The target is an acetyltransferase from Bacillota, and the stretch shown may be one domain of it.

Target sequence: MKELFLVEPQERYREGFEKMVNEYRVHGEKEYFEMYEEALSDFKRYVLKLHDNAKEIGLIDGWVPSYTYWLKNIEDKILGVVRIRTSLNNEFVRKFAGHIGYDIAPLSRRKGYGNALLKLALQKAAMLDLDRVLITCDADNIGSKRIIESSGGIFESEVFKEEKDKQLRRYWITL
Starting binder, a 78-residue minibinder: SVFDEIAKLLKKLFKKDPKQFKKFLKQLKKAEKFGFDKQLAQLLKSLQSSGDDEAREIAAEFFFQMKLQTGGSSSSSS

This is the structural model for those sequences.
């Protein structure tokens, strides 16, 4: 596996990120495309908003800041995205989303990049002064379960998420 | 606050439908603690396509932060 990097969103990676966003569109992954599509209209503003959110600039009351990083290879191809929330002081985040959420671009899946992304994200989380992280996955998602457990995830509980009509498994990783 | 601006938009949008205004206002107040309501998100997404520049900007800001708040590893990738 070629060397992988977790980088901050920035102008250098515009072309790679726009290609990743278009992967979601072409593969019919509407929710992820909608999450990132603003970058196609105004990349500079999109990146600024990500940085502002991490600094709590303009953060909605009662919501928590998120630090965003992009997983890339040596050729600046963007393989995935991770969001690190530095607080669980929001009921949805504490119950369902946890500290870390991530996604791997459609053509980059099932190549070990999810495991690599999580390991790098845990290093970032430690640098953000987290002592442990809450991570969740769908109870039937064997791949995510393996990734979390291989990174030291200790099962805590399951919770029902009515929106998806599915159980989520909640894990803690000590950093 | 973004919540106050969205509440103003909902009042304007549902001026002739106070039942729907109260429904979405209740869902908006829940969003502070629970982060997400699918029907509210869909409404705000549709407002991003409206001809009202103020509505588009406020809806886009809410939608952007909601996705950061609610995106989870277990629900979208493996």

Structures and outcomes alike come from a prediction model rather than from measurement, and real binding may differ.

## Step 1: E to A at position 61, F to P at position 64

Both edits fell in the binder's helix 4. In the parent, here the starting design, E61 formed a salt bridge with the target's K49, and F64 lay against the target's Y46, K49 and L50.

All told, the variant carrying both edits was predicted to bind the target far more weakly, so the parent stayed as it was. The model could no longer place either new residue reliably against the target. A likely reason is that proline tends to break a helix, and here it also replaced a large aromatic side chain. The two edits came together, so the loss can't be pinned on one of them.

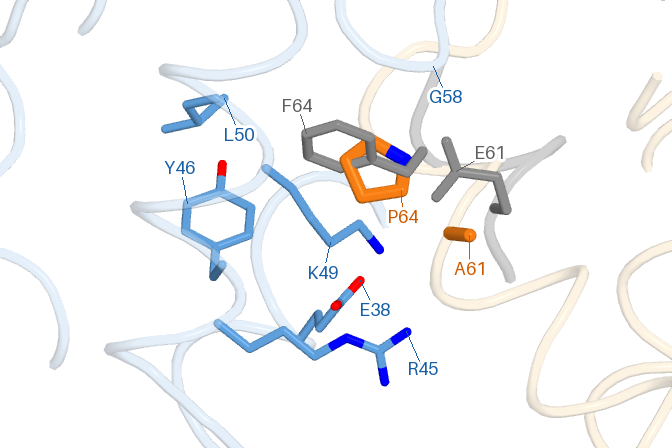
E to A at position 61 and F to P at position 64, with the old side chains in gray, the new ones in orange and the target's Y46, K49 and L50 among the residues in blue. Here and below, any dashes link polar atoms that lie close in one sampled model; the text counts only contacts that most of the models share.

## Step 2: K to E at position 67, S to N at position 77

K67 sat in helix 4 and packed against the target's M35. S77 sat in the C-terminal tail, with only light contact to the target's Y102, I104 and S144.

In terms of binding the target, the two edits together presumably made the binder superior to the parent. Both were carried forward. E67 now made only slight contact with the target's E31 and M35, while N77 packed against Y32 and R109. Next door, the backbone of the binder's S76 picked up an H-bond to the target's N141. Asparagine is larger than serine and still polar, which may have helped the tail settle, but the credit can't be divided between the edits.

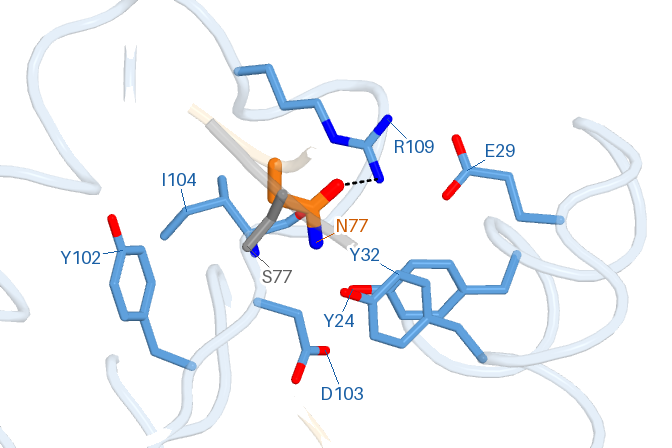
S to N at position 77 in the binder's tail, with the target's Y32, Y102, I104 and R109 among the residues drawn.

## Step 3: F to H at position 36, D to P at position 52

F36 sat in the loop after helix 2 and packed on the target's F92 and E163. D52, near the start of helix 4, had no steady contact with the target.

Predicted change in binding for the pair: an increase. Both edits joined the parent. H36 turned to the target's W63, packing on it and forming an H-bond with it. Elsewhere, the binder's K23 gained a salt bridge with the target's E37, along with packing on E34 and an H-bond to its backbone. Contacts from V2 and F3 to I60, and from F34 to E91, were lost. Histidine is both aromatic and polar, which probably suits a tryptophan neighbor. P52 still touched nothing, so its share is unknown.

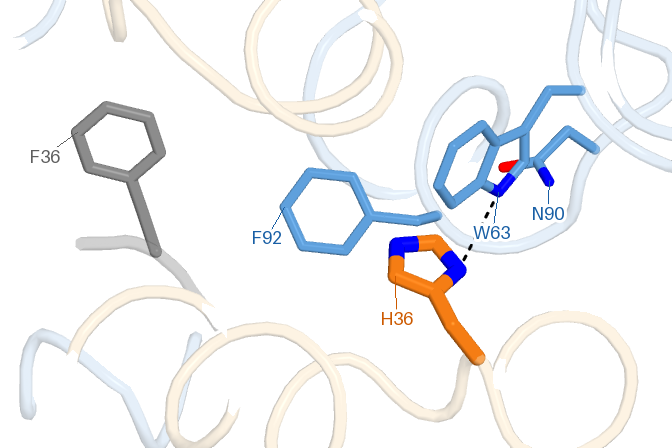
F to H at position 36, with the old binder laid onto the new pose and the target's W63, N90 and F92 drawn.

## Step 4: K to P at position 23, E to W at position 57

K23, in helix 2, held the contacts to the target's E34 and E37 that had appeared in the step before. E57, in helix 4, formed a salt bridge with the target's R45.

Scored the variant with both edits; the predicted verdict was strongly detrimental. The parent was kept. P23 had no steady contact with the target, and W57 only brushed R45. Proline carries no positive charge to pair with the target's acidic residues, which probably hurt, though this step alone couldn't separate that from the loss at position 57.

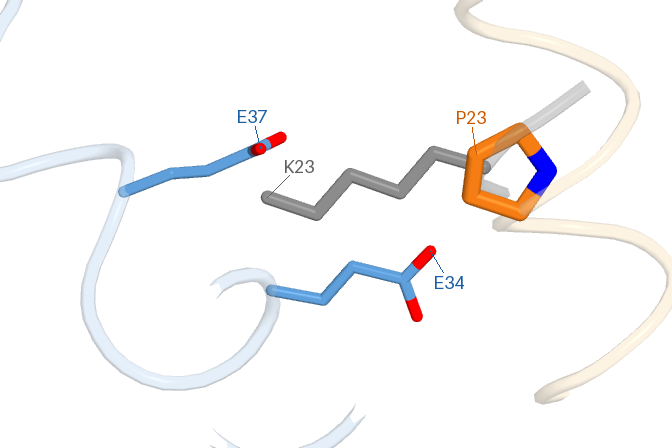
K to P at position 23, beside the target's E34 and E37.

## Step 5: K to I at position 23, F to Y at position 64

Two familiar positions came back together: K23, bound to the target's E34 and E37, and F64, resting on Y46, K49 and L50.

Here's the predicted takeaway for the pair: binding deteriorated badly, and the parent stood. I23 made no steady contact. Y64 still packed on K49 and gained H-bonds to the backbone of K49 and L50, but its packing on Y46 and L50 was gone. H36 also lost its H-bond to W63. Isoleucine, being uncharged, can't replace lysine's salt bridge, which may explain part of the drop. How much the tyrosine added is unclear.

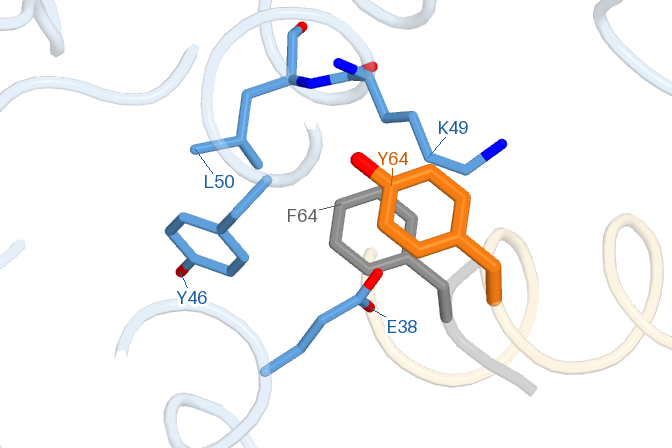
F to Y at position 64, with the target's E38, Y46, K49 and L50.

## Step 6: A to S at position 60, M to F at position 66

Both residues sat in helix 4. A60 had no steady contact with the target, while M66 packed on the target's W63.

All told, this variant was predicted to bind the target about as strongly as the parent, which therefore stayed in place. S60 came lightly near K49, and F66 still packed on W63. One large hydrophobic side chain had replaced another, so it is reasonable that little changed.

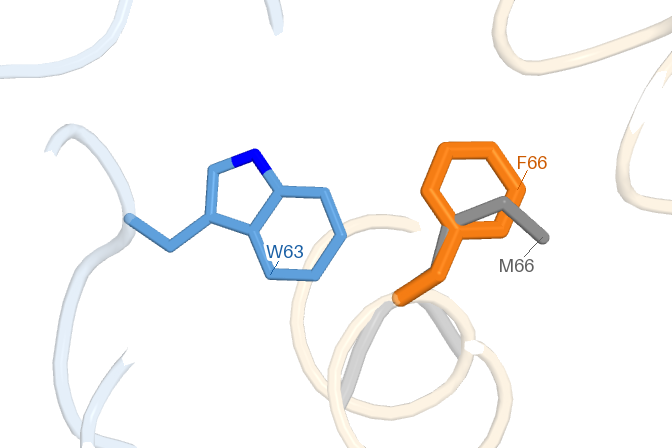
M to F at position 66, against the target's W63.

## Step 7: S to G at position 74, S to Q at position 78

This step stayed in the tail. S74 packed on the target's Y102, and S78 paired backbone to backbone with R110.

In terms of binding the target, the two edits presumably left the binder on par with the parent, and neither was adopted. G74 lost the packing on Y102 and only skimmed T136, C137, D138 and N141. Q78 kept its backbone pairing with R110. That bond doesn't rely on the side chain, which probably made the change at 78 easy to absorb.

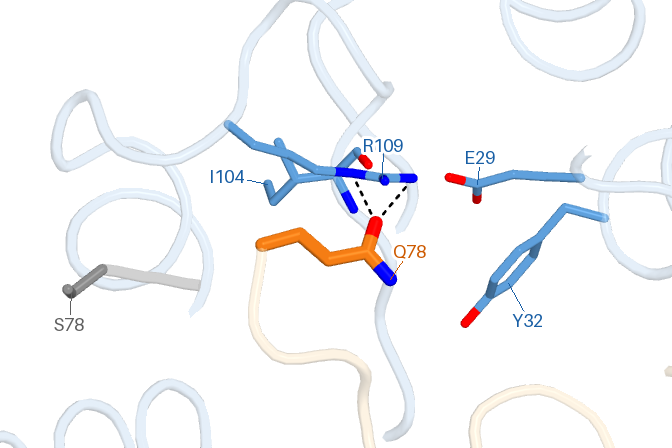
S to Q at position 78, with the old binder laid onto the new pose and the target's Y32, I104 and R109 among the residues drawn.

## Step 8: Q to Y at position 65, S to M at position 75

Q65, in helix 4, formed H-bonds to the backbone of the target's G58 and I60 and packed on I60 and W63. S75, in the tail, lightly met N141 and S144.

Predicted change in binding for the pair: a decrease, plain but not drastic. The parent remained. Y65 kept W63 but shifted toward K49 and N53, with an H-bond to the backbone of K49. M75 packed on Y32. The bulkier tyrosine gave up the contacts with G58 and I60, a likely cost, although the methionine could have contributed.

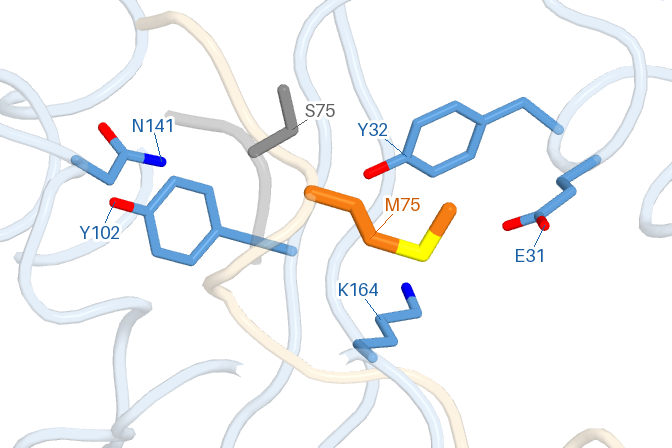
S to M at position 75, near the target's Y32, Y102 and N141.

## Step 9: E to N at position 61, S to W at position 78

By now E61 made only light contact with the target's K49, without the salt bridge seen at the start. S78 still had its backbone pairing with R110.

Scored the variant with both edits; the predicted verdict was inconsequential, so the parent didn't change. N61 stayed in light contact with K49, G58 and I60. W78 kept the backbone pairing, added an H-bond to N141 and packed on G143 and I147. The contacts don't explain why this extra surface brought no predicted gain.

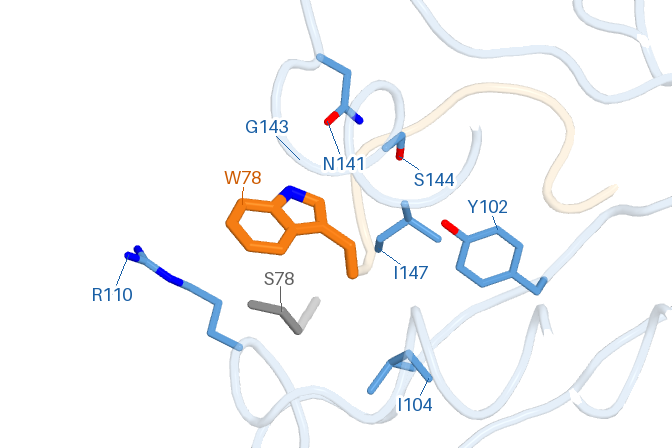
S to W at position 78, with the old binder laid onto the new pose and the target's R110, N141, G143 and I147 among the residues drawn.

## Step 10: K to R at position 30, S to L at position 76

K30, in helix 2, passed close to the target's E31 and E163. S76, in the tail, had slight contact with Y102, N141 and S144.

Here's the predicted takeaway for the pair: binding held steady, and the parent was retained. R30 found no steady partner. At 76, the leucine's backbone formed H-bonds to N141 and S144. Arginine keeps lysine's positive charge, which fits a quiet result at position 30. Why the new backbone bonds didn't help is not clear from the contacts.

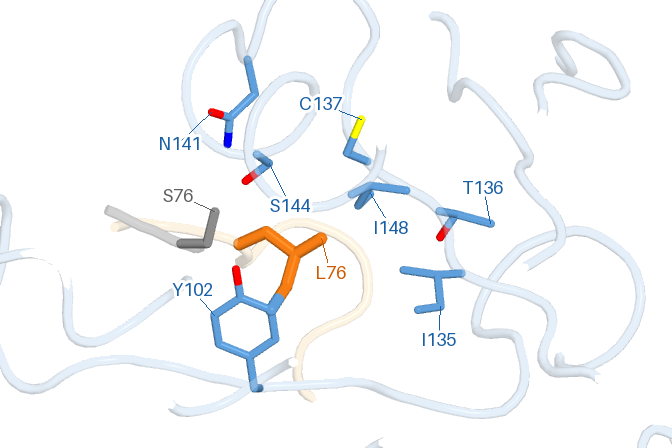
S to L at position 76, with the target's Y102, N141 and S144 among the residues drawn.

## Step 11: E to R at position 57, N to D at position 77

E57 held its salt bridge with the target's R45. N77, one of the residues brought in earlier, now packed on R110.

All told, the variant was predicted to bind the target no differently, give or take a little, and the parent was left alone. R57 only grazed R45, so the salt bridge was gone. D77 came lightly near R109, R110 and K111. An acidic residue beside three basic ones may have offset the lost bridge, or the bridge may simply have mattered little.

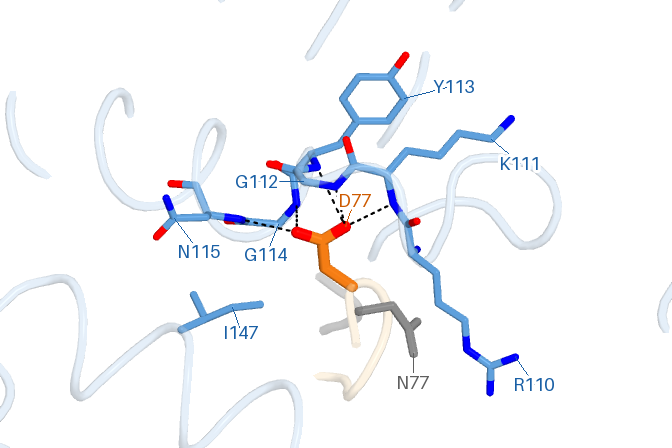
N to D at position 77, near the target's R110 and K111.

## Step 12: N to E at position 77, S to D at position 78

Both edits fell at the very end of the tail, where N77 packed on the target's R110 and S78 paired with that same residue through its backbone.

In terms of binding the target, this pair presumably made the binder neither better nor worse than the parent, which held its place. E77 moved over to G143 and I147. D78 packed on R110, but the backbone pairing was lost. Aspartate's negative charge suits an arginine, which may have made up for that.

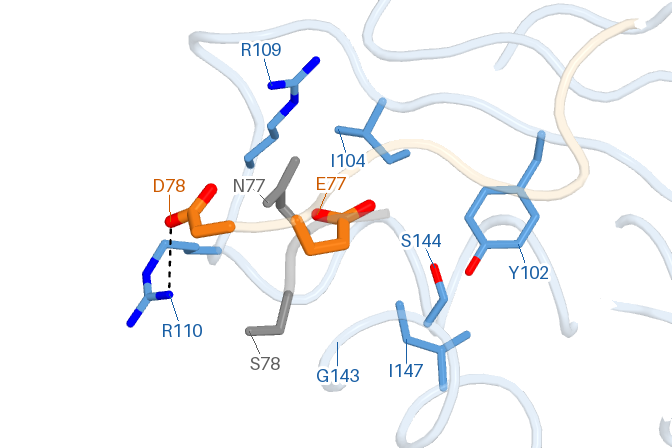
N to E at position 77 and S to D at position 78, with the old binder laid onto the new pose and the target's R110, G143 and I147 among the residues drawn.

## Step 13: F to R at position 62, S to T at position 75

F62, in helix 4, packed on the target's I60 and W63. S75 touched N141 and S144 only lightly.

Predicted change in binding for the pair: a large decrease. The parent stayed. R62 still lay on I60 but lost W63, while T75 gained an H-bond to Y32. Putting a charge where a greasy aromatic ring had sat is the likelier problem, though the two edits weren't tested apart.

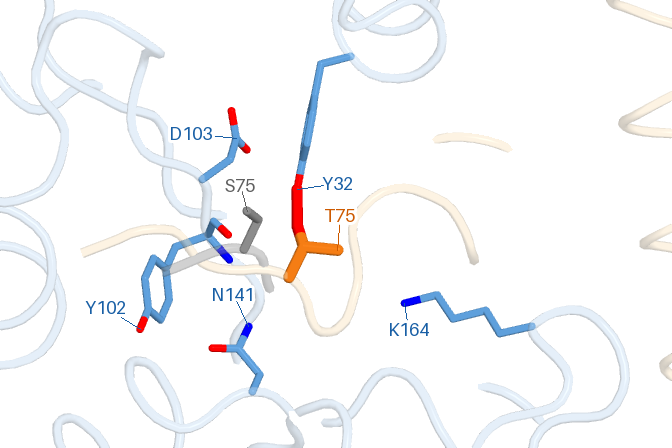
S to T at position 75, with the target's Y32 and N141 among the residues drawn.

## Step 14: L to H at position 68, T to Y at position 70

These were neighbors near the end of helix 4. L68 packed on the target's L50 and N53, and its backbone made an H-bond to R85. T70 packed on F92.

Scored the variant with both edits; the predicted verdict was heavily detrimental, and neither went forward. H68 kept only L50, losing N53 and the backbone bond to R85. Y70 still packed on F92. Farther off, H36 lost its H-bond to W63. Histidine is more polar than leucine and probably fits less well beside L50, but the tyrosine can't be cleared.

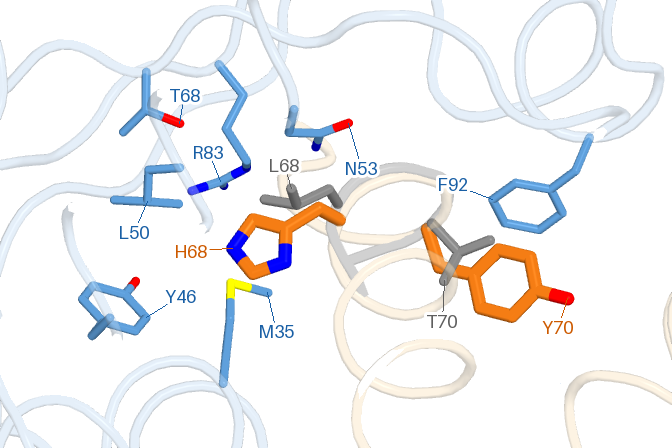
L to H at position 68 and T to Y at position 70, with the target's L50, N53 and F92 among the residues drawn.

## Step 15: S to D at position 76, N to D at position 77

The tail again: S76 in slight contact with the target's Y102, N141 and S144, and N77 packed on R110.

Here's the predicted takeaway for the two aspartates: binding stayed about level, and so did the parent. D76 passed near Y32, R109, N141 and S144, and D77 near R109, R110 and G143, all lightly. Negative charge should be welcome beside arginines, but such loose contact probably gave it little to work with.

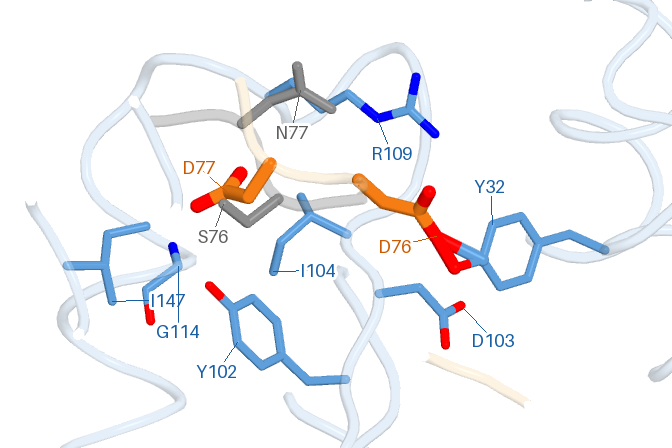
S to D at position 76 and N to D at position 77, with the old binder laid onto the new pose and the target's Y32, Y102 and R109 among the residues drawn.

## Step 16: K to Q at position 30, S to D at position 76

K30 had its light contact with the target's E31 and E163, and S76 its light contact with Y102, N141 and S144.

All told, the variant was predicted to bind the target about as well as the parent, so nothing was carried over. Q30 formed an H-bond to E163, and D76 stayed lightly near R109 and N141. Glutamine gave up lysine's charge but could still form a polar contact, which may be why the swap cost so little.

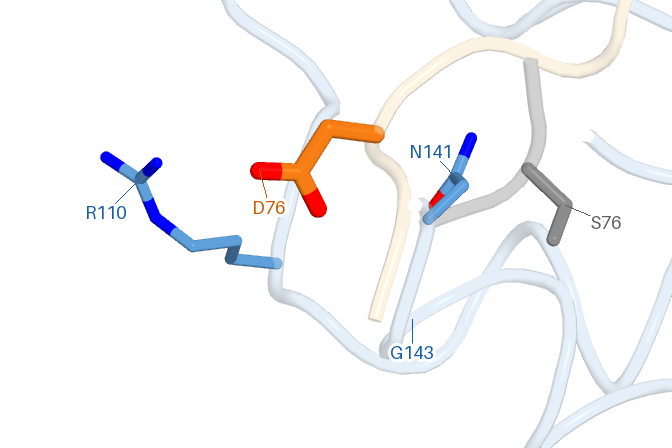
S to D at position 76, with the old binder laid onto the new pose and the target's R110, N141 and G143 drawn.

## Step 17: F to Q at position 64, S to E at position 73

F64 packed on the target's Y46, K49 and L50. S73, at the start of the tail, made an H-bond to Y32 through its backbone.

In terms of binding the target, the pair presumably made the binder far inferior to the parent, which was kept. E73 formed salt bridges with K161 and K164, but Q64 held on to K49 alone. Glutamine is polar and probably a poor stand-in for phenylalanine beside Y46 and L50. The new salt bridges did not rescue the design.

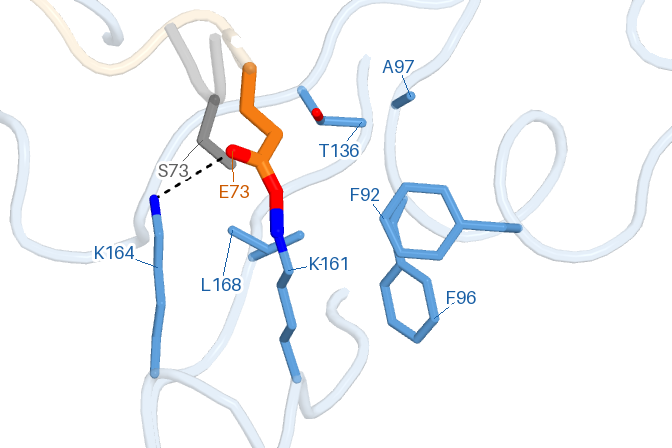
S to E at position 73, with the target's K161 and K164 among the residues drawn.

## Step 18: K to F at position 23, F to A at position 64

K23 held E34 and E37 on the target, and F64 held Y46, K49 and L50.

Predicted change in binding for the pair: a large decrease, and the parent stood. F23 still packed on E34 but lost the H-bond and the salt bridge. A64 had no steady contact at all. Alanine is probably too small to fill phenylalanine's place, and phenylalanine has no charge to offer E37. Either loss could have driven the result.

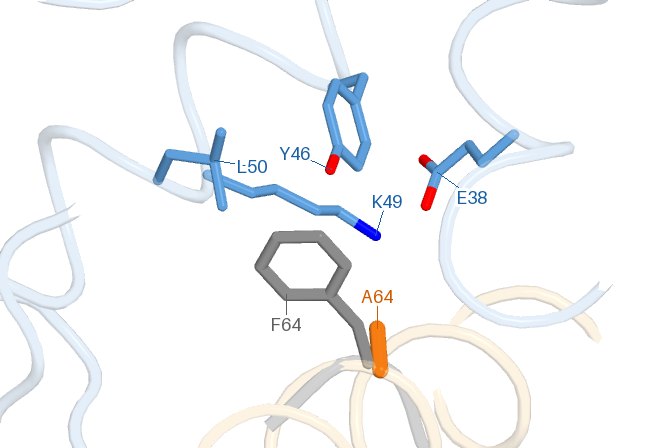
F to A at position 64, with the target's E38, Y46, K49 and L50.

## Where the design ended up

The overall best was the design from step 3. It carried K to E at position 67, S to N at position 77, F to H at position 36 and D to P at position 52, and was predicted to bind far better than the starting design.

Final binder: SVFDEIAKLLKKLFKKDPKQFKKFLKQLKKAEKFGHDKQLAQLLKSLQSSGPDEAREIAAEFFFQMELQTGGSSSSNS

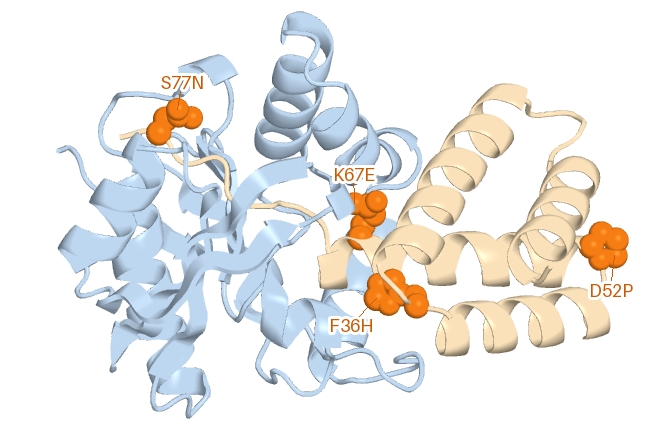
The whole final complex, with the target in pale blue, the binder in pale orange and the side chains that differ from the start as orange spheres.

## What this target wants from a binder

The predictions favored a helix 4 with a hydrophobic face. Position 64 seemed to need phenylalanine against the target's Y46, K49 and L50: proline, tyrosine, glutamine and alanine all came with large predicted losses, though always beside a second edit. Position 62 favored an aromatic over a positive charge near I60 and W63, and position 68 favored leucine beside L50 and N53, each on the evidence of one paired step. Position 66 accepted methionine or phenylalanine on W63. Glutamine looked better than tyrosine at 65, with the same caution about pairing.

At position 23, the predictions favored a lysine facing the target's acidic E34 and E37. Proline, isoleucine and phenylalanine all appeared in steps that fared far worse, again never alone. At 36, histidine on W63 belonged to an improving pair.

Positions 30, 76, 77 and 78 were forgiving in the later steps, so they look like poor places to expect large gains. What to avoid, on these predictions, is a proline within helix 4's contact face, a charged or polar residue in its hydrophobic contacts, and the loss of the positive charge at 23.